Scientist: The target is a toxin from Alphaproteobacteria: MASSKPKPYRLRPCALDDLEAIWLYTAKQWSVDQADIYIRQLTAGLDLLAEQPEIARERPELNPPVRVYPVGSHVIIYQIETDHIDIIRLRHGREDWANDPTYG

The starting nanobody, numbered sequentially along its chain, is: QVQLVESGGGLVQPGGSLRLSCAASGFDFEESWLNWYRQVPGQGLEWVTSIRNDDNIHYADSVKGRFTVSRDNPKSTVSLQMNSLKPEDTGVYYCMAARFSGGYHKHWGQGTQVTVSS

Predicted starting complex, target first:
């Protein structure tokens, strides 16, 4: 592959919905400034995963096996594909996401 | 270039109505949440309403039943119908677009003044 460039990440539709819901909740509950800060934290996490996809190990105990990377109060659930990082969901860390990590 | 331009502000008496409009260009309007915020004198920026589509519209409690947000995707405009206006609705109203596909992108308009006074 092209040598030094990270793989792009792609948000599944449900992951995009998750990100938008997180933004709206934070903006309503706290402020637009707090929402901006938190969303940038989450997207910085997504950018890091694009640069270092194997930073989180694949979890064979999960069904299906996925990688889980915590950012703030959420976990990013993803898989590495041939040409991209597949962002499956952004789940709140207090949810029982381990029981059904990809549920949309 | 990205532009969001609000219009329709003005002076109105309590109980009156105004319709604000925001014309957008230079970004993916259809994939964006469109939002209205207001800056009330002596207070911080206050969220008023957000709209993604006809099935996903949210209002601050202080404006529910009085304000109606709408969007026209072919024309790239978002509008705010404000009825039963009160002096506490006075402020500078800003439209804001937020998009989350392809990264986080946020764009603010420059605002339009709404004054509700006897």
């Amino acid at each position: 592959m092209a040598s030094s460039k990270p793989k792009p990440y792609r948000l599944r539709p449900c992951a995009l919905d998750d990100l938008e819901a997180i933004w709206l909740y934070t903006a309503k509950q706290w402020s637009v400034d707090q929402a901006d800060i938190y969303i940038r934290q989450l997207t910085a996490g997504l950018d890091l995963l694009a640069e270092q996809p194997e930073i989180a190990r694949e979890r064979p105990e999960l069904n299906p096996p996925v990688r889980v990377y915590p950012v703030g109060s959420h976990v990013i659930i993803y898989q590495i594909e041939t040409d991209h990082i597949d962002i499956i969901r952004l789940r709140h860390g207090r949810e029982d996401w381990a029981n059904d990590p990809t549920y949309g | 270039q990205v532009q969001l331009v609000e219009s329709g502000g003005g002076l109105v008496q309590p109980g009156g109505s105004l319709r604000l409009s925001c014309a957008a260009s230079g970004f993916d309007f259809e994939e964006s949440w469109l939002n209205w915020y207001r800056q009330v004198p002596g207070q911080g920026l206050e969220w008023v309403t957000s709209i993604r589509n006809d099935d996903n519209i949210h209002y601050a409690d202080s404006v529910k039943g009085r304000f109606t947000v709408s969007r026209d995707n072919p024309k790239s405009t978002v509008s705010l119908q404000m009825n039963s206006l009160k002096p506490e609705d006075t402020g500078v109203y800003y439209c804001m677009a937020a998009r989350f596909s392809g990264g986080y992108h946020k764009h603010w308009g420059q605002g339009t003044q709404v004054t509700v006074s006897s």

Colleague: All structures and binding outcomes here are computed, not measured.

Scientist: What do the nanobody's CDR2 substitutions N53S and H58E do in the first round?

Colleague: Predicted affinity is lower, so the starting design remains the current lead. S53 gains a hydrogen bond to target E20, but binder W33 loses one, and binder D54 ends up near the like-charged target D17. E58 touches target L24, as histidine does.

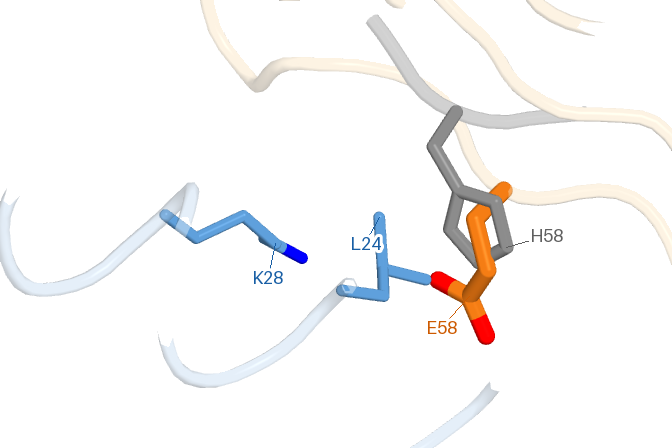
H58E near L24 and K28, with the old side chain gray, the new one orange and target residues blue. In every panel, a dashed line is a polar contact in that particular model; the description keeps to bonds found in a majority of the models.

Scientist: What about W33M in CDR1, D54S in CDR2 and A98V in CDR3?

Colleague: Predicted affinity is higher, and all three carry forward. M33 stays against target E20 and W23, giving up tryptophan's E20 hydrogen bond and L24 contact. V98 may cover target W23 better than the smaller alanine, and binder Y104 gains a hydrogen bond to that ring. Position 54 has no stable contact either way. No single substitution can be credited.

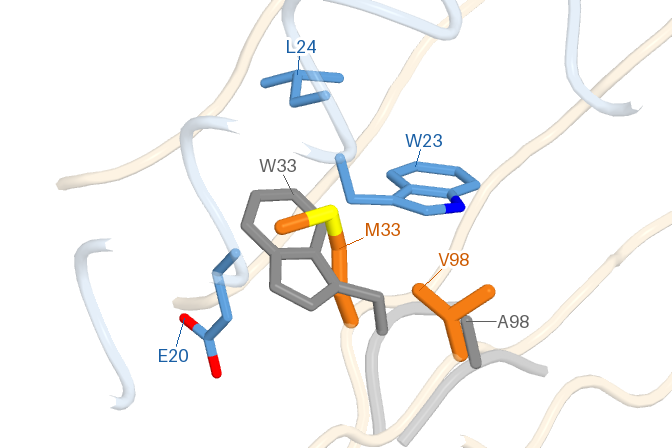
W33M and A98V beside target E20, W23 and L24.

Scientist: And F100M with Y104E, both in CDR3?

Colleague: Predicted affinity is far lower. In the current lead, these two rings cover target L19, W23, I39 and their neighbours. Losing that aromatic surface may be the cause, but the variant cannot be placed reliably, so its contacts are unknown.

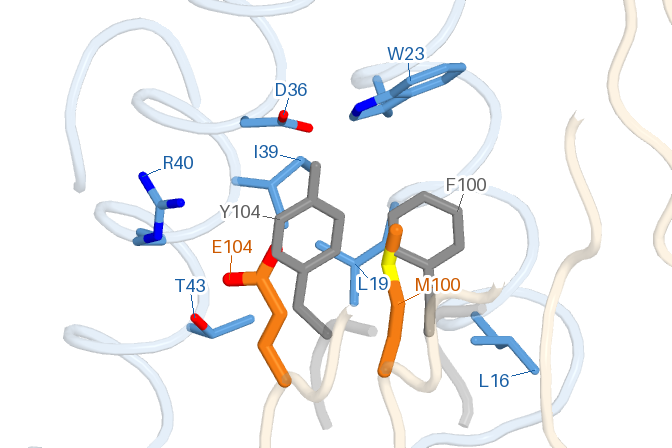
F100M and Y104E with target L19, W23, D36 and I39.

Scientist: How do V98D and K106H fare in the same loop?

Colleague: They give far lower predicted affinity and no dependable structure. Aspartate puts a charge where valine meets target W23, and histidine, usually neutral, is unlikely to keep lysine's salt bridge to target D36. Either could be costly.

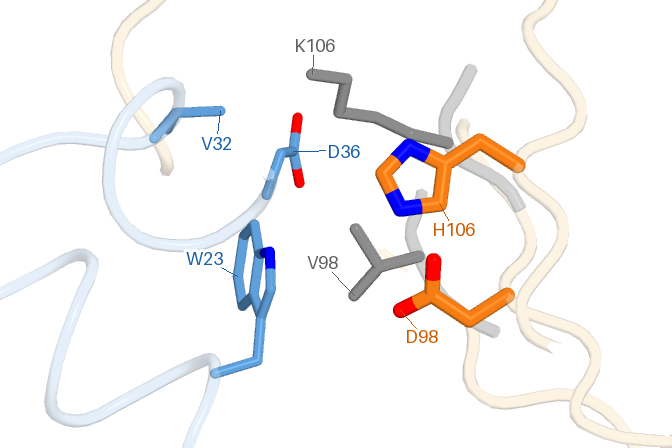
V98D and K106H near target W23, V32 and D36.

Scientist: The next round pairs H58L with Y104L.

Colleague: Predicted affinity is lower. L58 keeps the contact with target L24. L104 still reaches target D36, I39 and R40, but loses tyrosine's packing against W23 and its hydrogen bonds to W23 and D36. Leucine may be a poor substitute for a broad ring here.

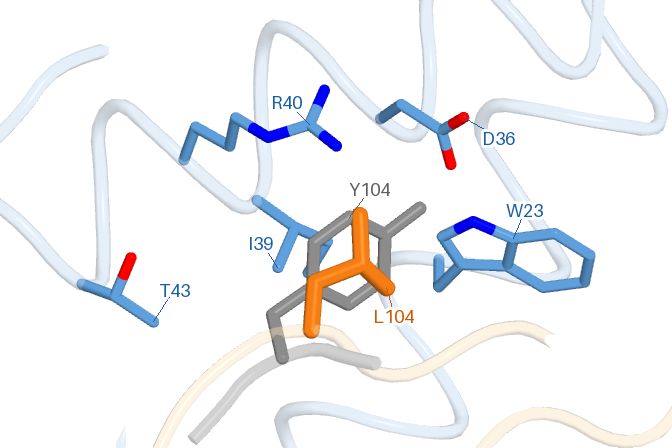
Y104L among target W23, D36, I39 and R40.

Scientist: What happens with R52K and D55G in CDR2?

Colleague: Higher predicted affinity makes this the current lead. Arginine's salt bridge to target E20 gives way to lysine's with D17, while K52 rests against E20. Binder N53 now touches target L16 and makes a backbone hydrogen bond to E20. Position 55 has no lasting contact before or after, though glycine might help the loop settle.

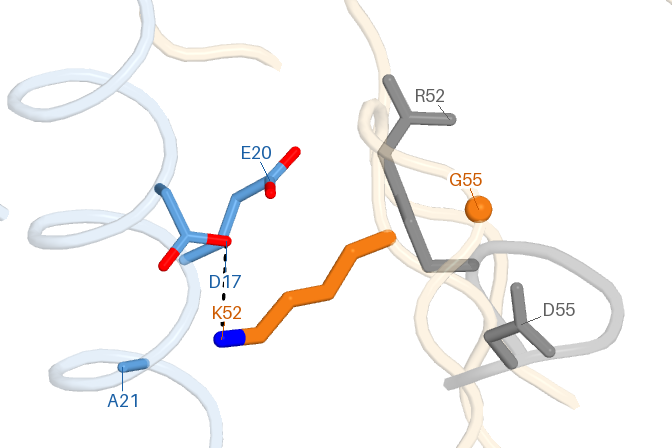
R52K and D55G with target D17, E20 and A21.

Scientist: Then N53S with Y104F?

Colleague: Predicted affinity is about the same, and neither is kept. S53 trades contact with target L16 for another hydrogen bond to E20. F104 loses the hydrogen bonds to target W23 and D36 but preserves the packing, suggesting that the ring matters more than its hydroxyl.

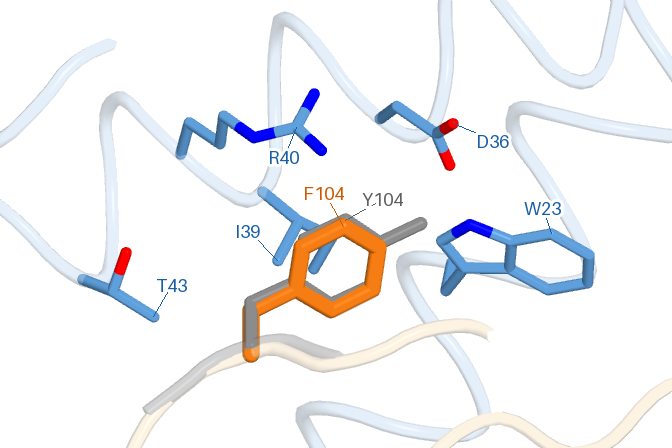
Y104F beside target W23, D36, I39 and R40.

Scientist: And if Y104F comes with H58E?

Colleague: Again predicted affinity hardly moves, and the current lead stands. F104 packs as tyrosine does. E58 stays on target L24 and adds a salt bridge to K28, while binder K52 loses its bridge to target D17, so those changes may cancel.

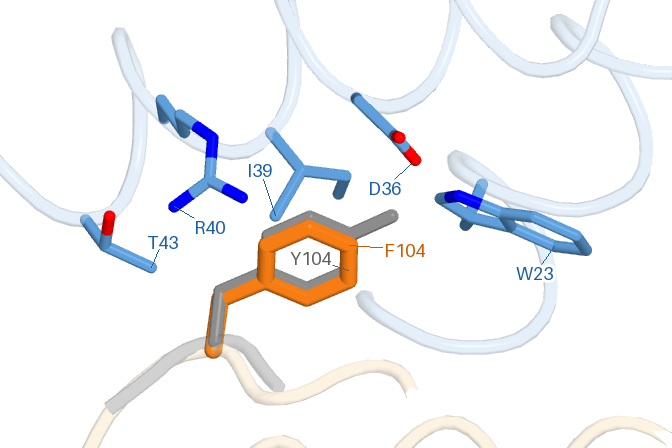
Y104F with target W23, D36, I39, R40 and T43.

Scientist: What comes of E31S in CDR1 and R99W in CDR3?

Colleague: Predicted affinity is higher, and both join the current lead. Their own contacts don't explain it: before and after, position 31 only grazes target L16 and E20, and 99 has no consistent partner. The effect may be indirect, since binder K52 gains a hydrogen bond to the backbone of target D17 and binder N53 gains one to target E20.

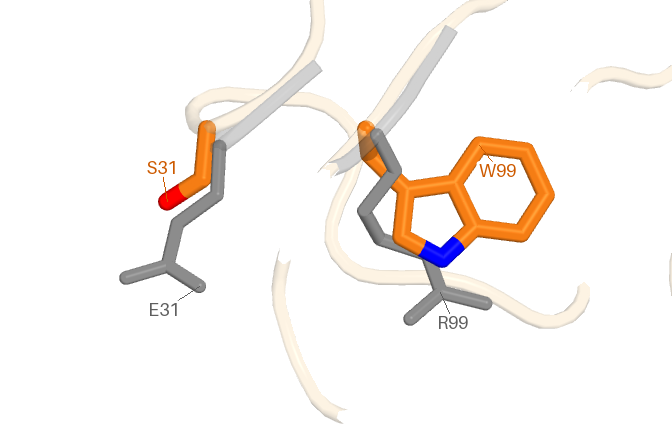
E31S and R99W, with no target residue close enough to draw.

Scientist: How about N35T in CDR1 with F100Y?

Colleague: That pair has lower predicted affinity. T35 largely loses asparagine's contact with target W23. Y100 keeps target L16, L19 and I39 and hydrogen-bonds to the L19 backbone, but leaves E20. The new bond apparently cannot offset the pair's losses.

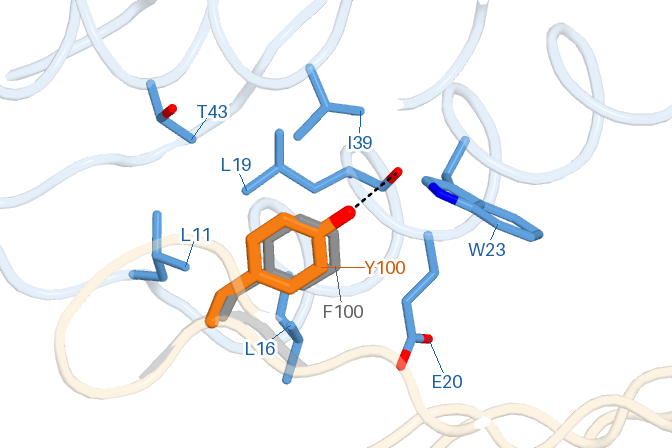
F100Y among target L16, L19, E20 and I39.

Scientist: And S54K with F100V?

Colleague: Predicted affinity is far lower, with no trustworthy placement of the binder. S54 only brushes target D17, whereas F100 lies against L16, L19, E20 and I39. Valine is plausibly too short for this mostly nonpolar patch, though its effect isn't isolated.

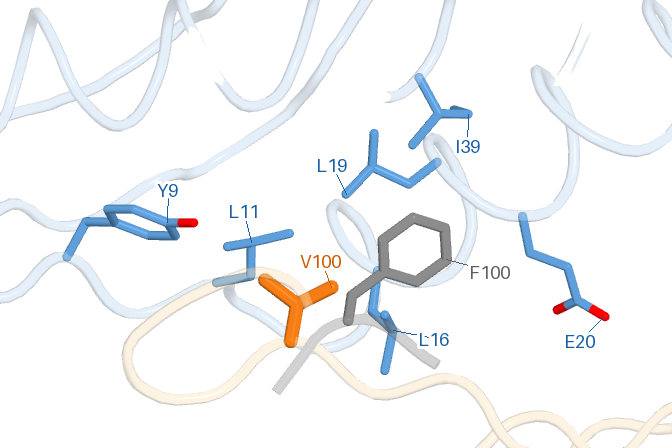
F100V with target L16, L19, E20 and I39.

Scientist: This round has G103S and K106L in CDR3.

Colleague: Predicted affinity comes out lower. L106 touches target W23 in place of V32 and D36, and cannot form lysine's salt bridge to D36, a likely cost. S103 loses glycine's faint contact with target Y9.

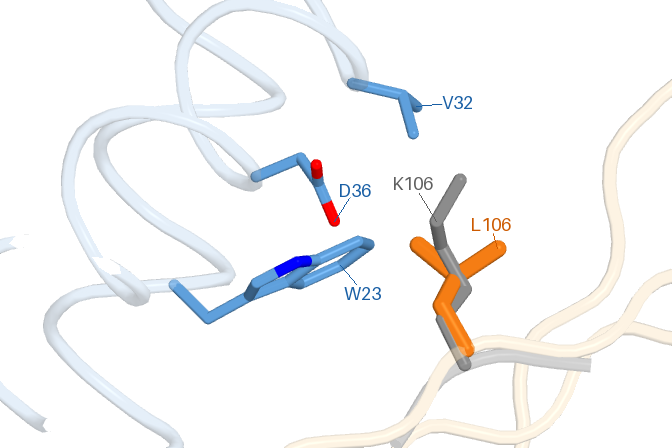
K106L near target W23, V32 and D36.

Scientist: What do S32G in CDR1 and V98T do?

Colleague: They leave predicted affinity far lower. Position 32 still skims target E20 and 98 still meets W23, but binder N35 loses target W23, and binder W47 and H58 lose target L24. A polar hydroxyl at 98 or a looser CDR1 might shift the fit; the edited residues' contacts alone don't explain so large a drop.

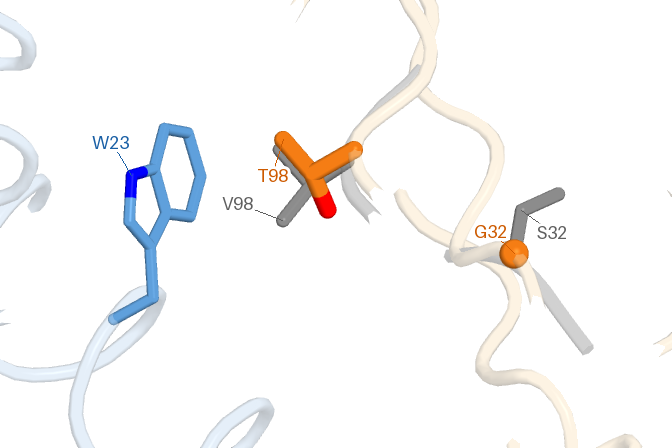
V98T and S32G with target W23.

Scientist: What about K52R with K106R?

Colleague: Predicted affinity is essentially unchanged, so the lysines stay. R52 keeps the hydrogen bond to the backbone of target D17, moves its salt bridge to E20 and touches A21. R106 reproduces lysine's contacts with target V32 and D36. Either positive side chain seems to suit these acidic sites.

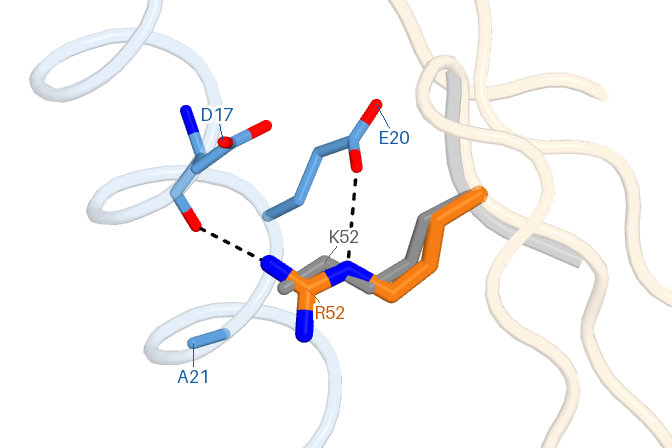
K52R beside target D17, E20 and A21.

Scientist: And K52Y together with M96Y and Y104K in CDR3?

Colleague: Predicted affinity is far lower. Y52 keeps target E20 but loses both bonds to D17, and K104 holds none of tyrosine's contacts. Y96 stays on target W23, adding V32 and a hydrogen bond to D36, which seems too little to compensate.

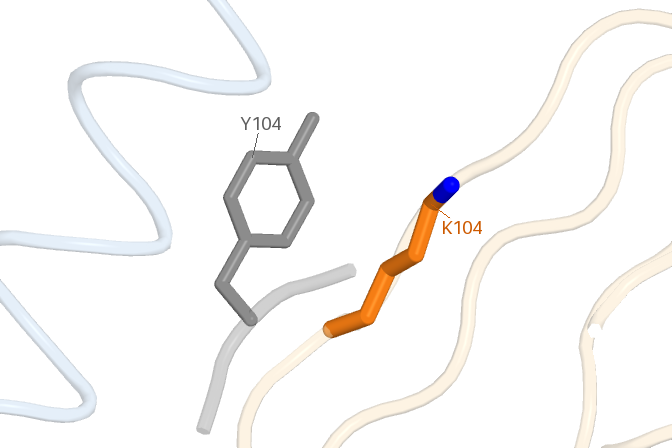
Y104K, with the old binder laid onto the new pose and no target residue close enough to draw.

Scientist: How does S54T with Y104E do?

Colleague: Far lower predicted affinity results, and the binder's position is too uncertain to read contacts. S54 is marginal to the interface, while glutamate at 104 removes the ring lying against target W23 and I39 and could repel target D36.

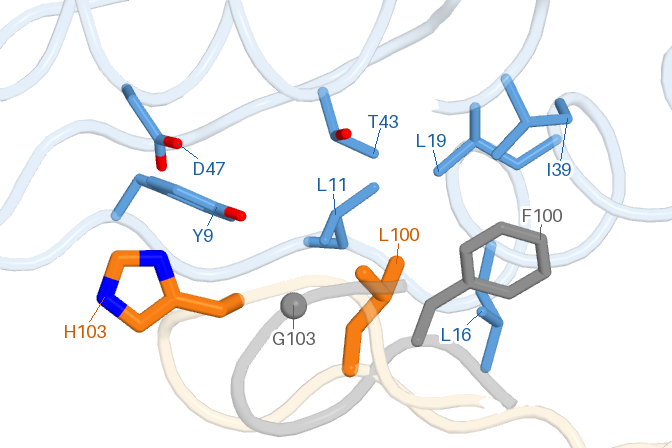
F100L and G103H, a separate pair of substitutions, with target Y9, L16, L19 and I39.

Scientist: Taking that separate round, which precedes S54T with Y104E, what do F100L and G103H do to the same current lead?

Colleague: Predicted affinity is far lower there too, without a reliable structure. Leucine may not replace phenylalanine's flat ring against target L16, L19 and I39, and histidine may crowd the place where glycine approaches target Y9. Neither this pair nor S54T with Y104E is kept.

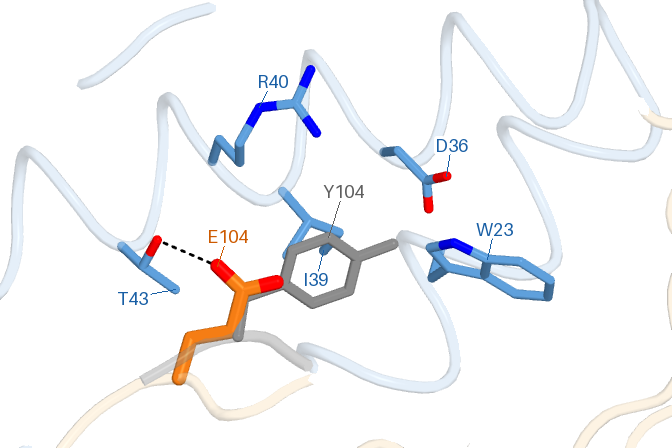
Y104E among target W23, D36, I39 and R40.

Scientist: Which design is best overall?

Colleague: The one carrying E31S, W33M, R52K, D54S, D55G, A98V and R99W, with a confidently modelled interface and far higher predicted affinity than the start: QVQLVESGGGLVQPGGSLRLSCAASGFDFESSMLNWYRQVPGQGLEWVTSIKNSGNIHYADSVKGRFTVSRDNPKSTVSLQMNSLKPEDTGVYYCMAVWFSGGYHKHWGQGTQVTVSS

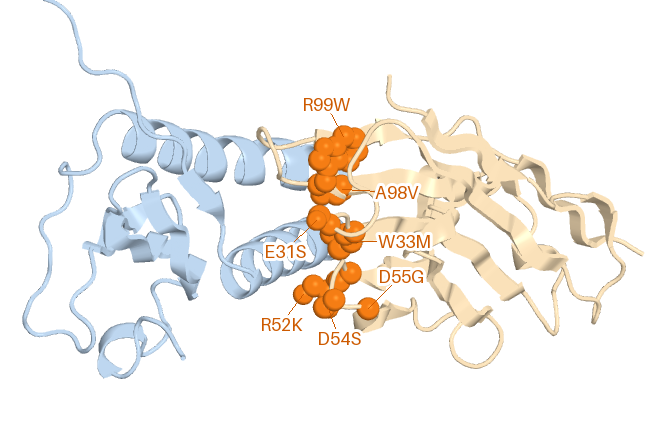
The final complex, target pale blue and binder pale orange, with side chains that differ from the start as orange spheres.

Scientist: So what does this target want from a binder?

Colleague: Since substitutions come in groups, these are inferences. The predictions favor nonpolar side chains around target W23, such as binder M33 and V98, and two CDR3 rings: phenylalanine at 100 against target L16, L19 and I39, and tyrosine or phenylalanine at 104 against target W23, D36, I39 and R40. They also favor lysine or arginine at binder 52, facing target D17 and E20, and at 106, facing target D36. They disfavor non-aromatic residues at 100 or 104, polar or charged ones at 98, and losing the positive charge at 52 or 106.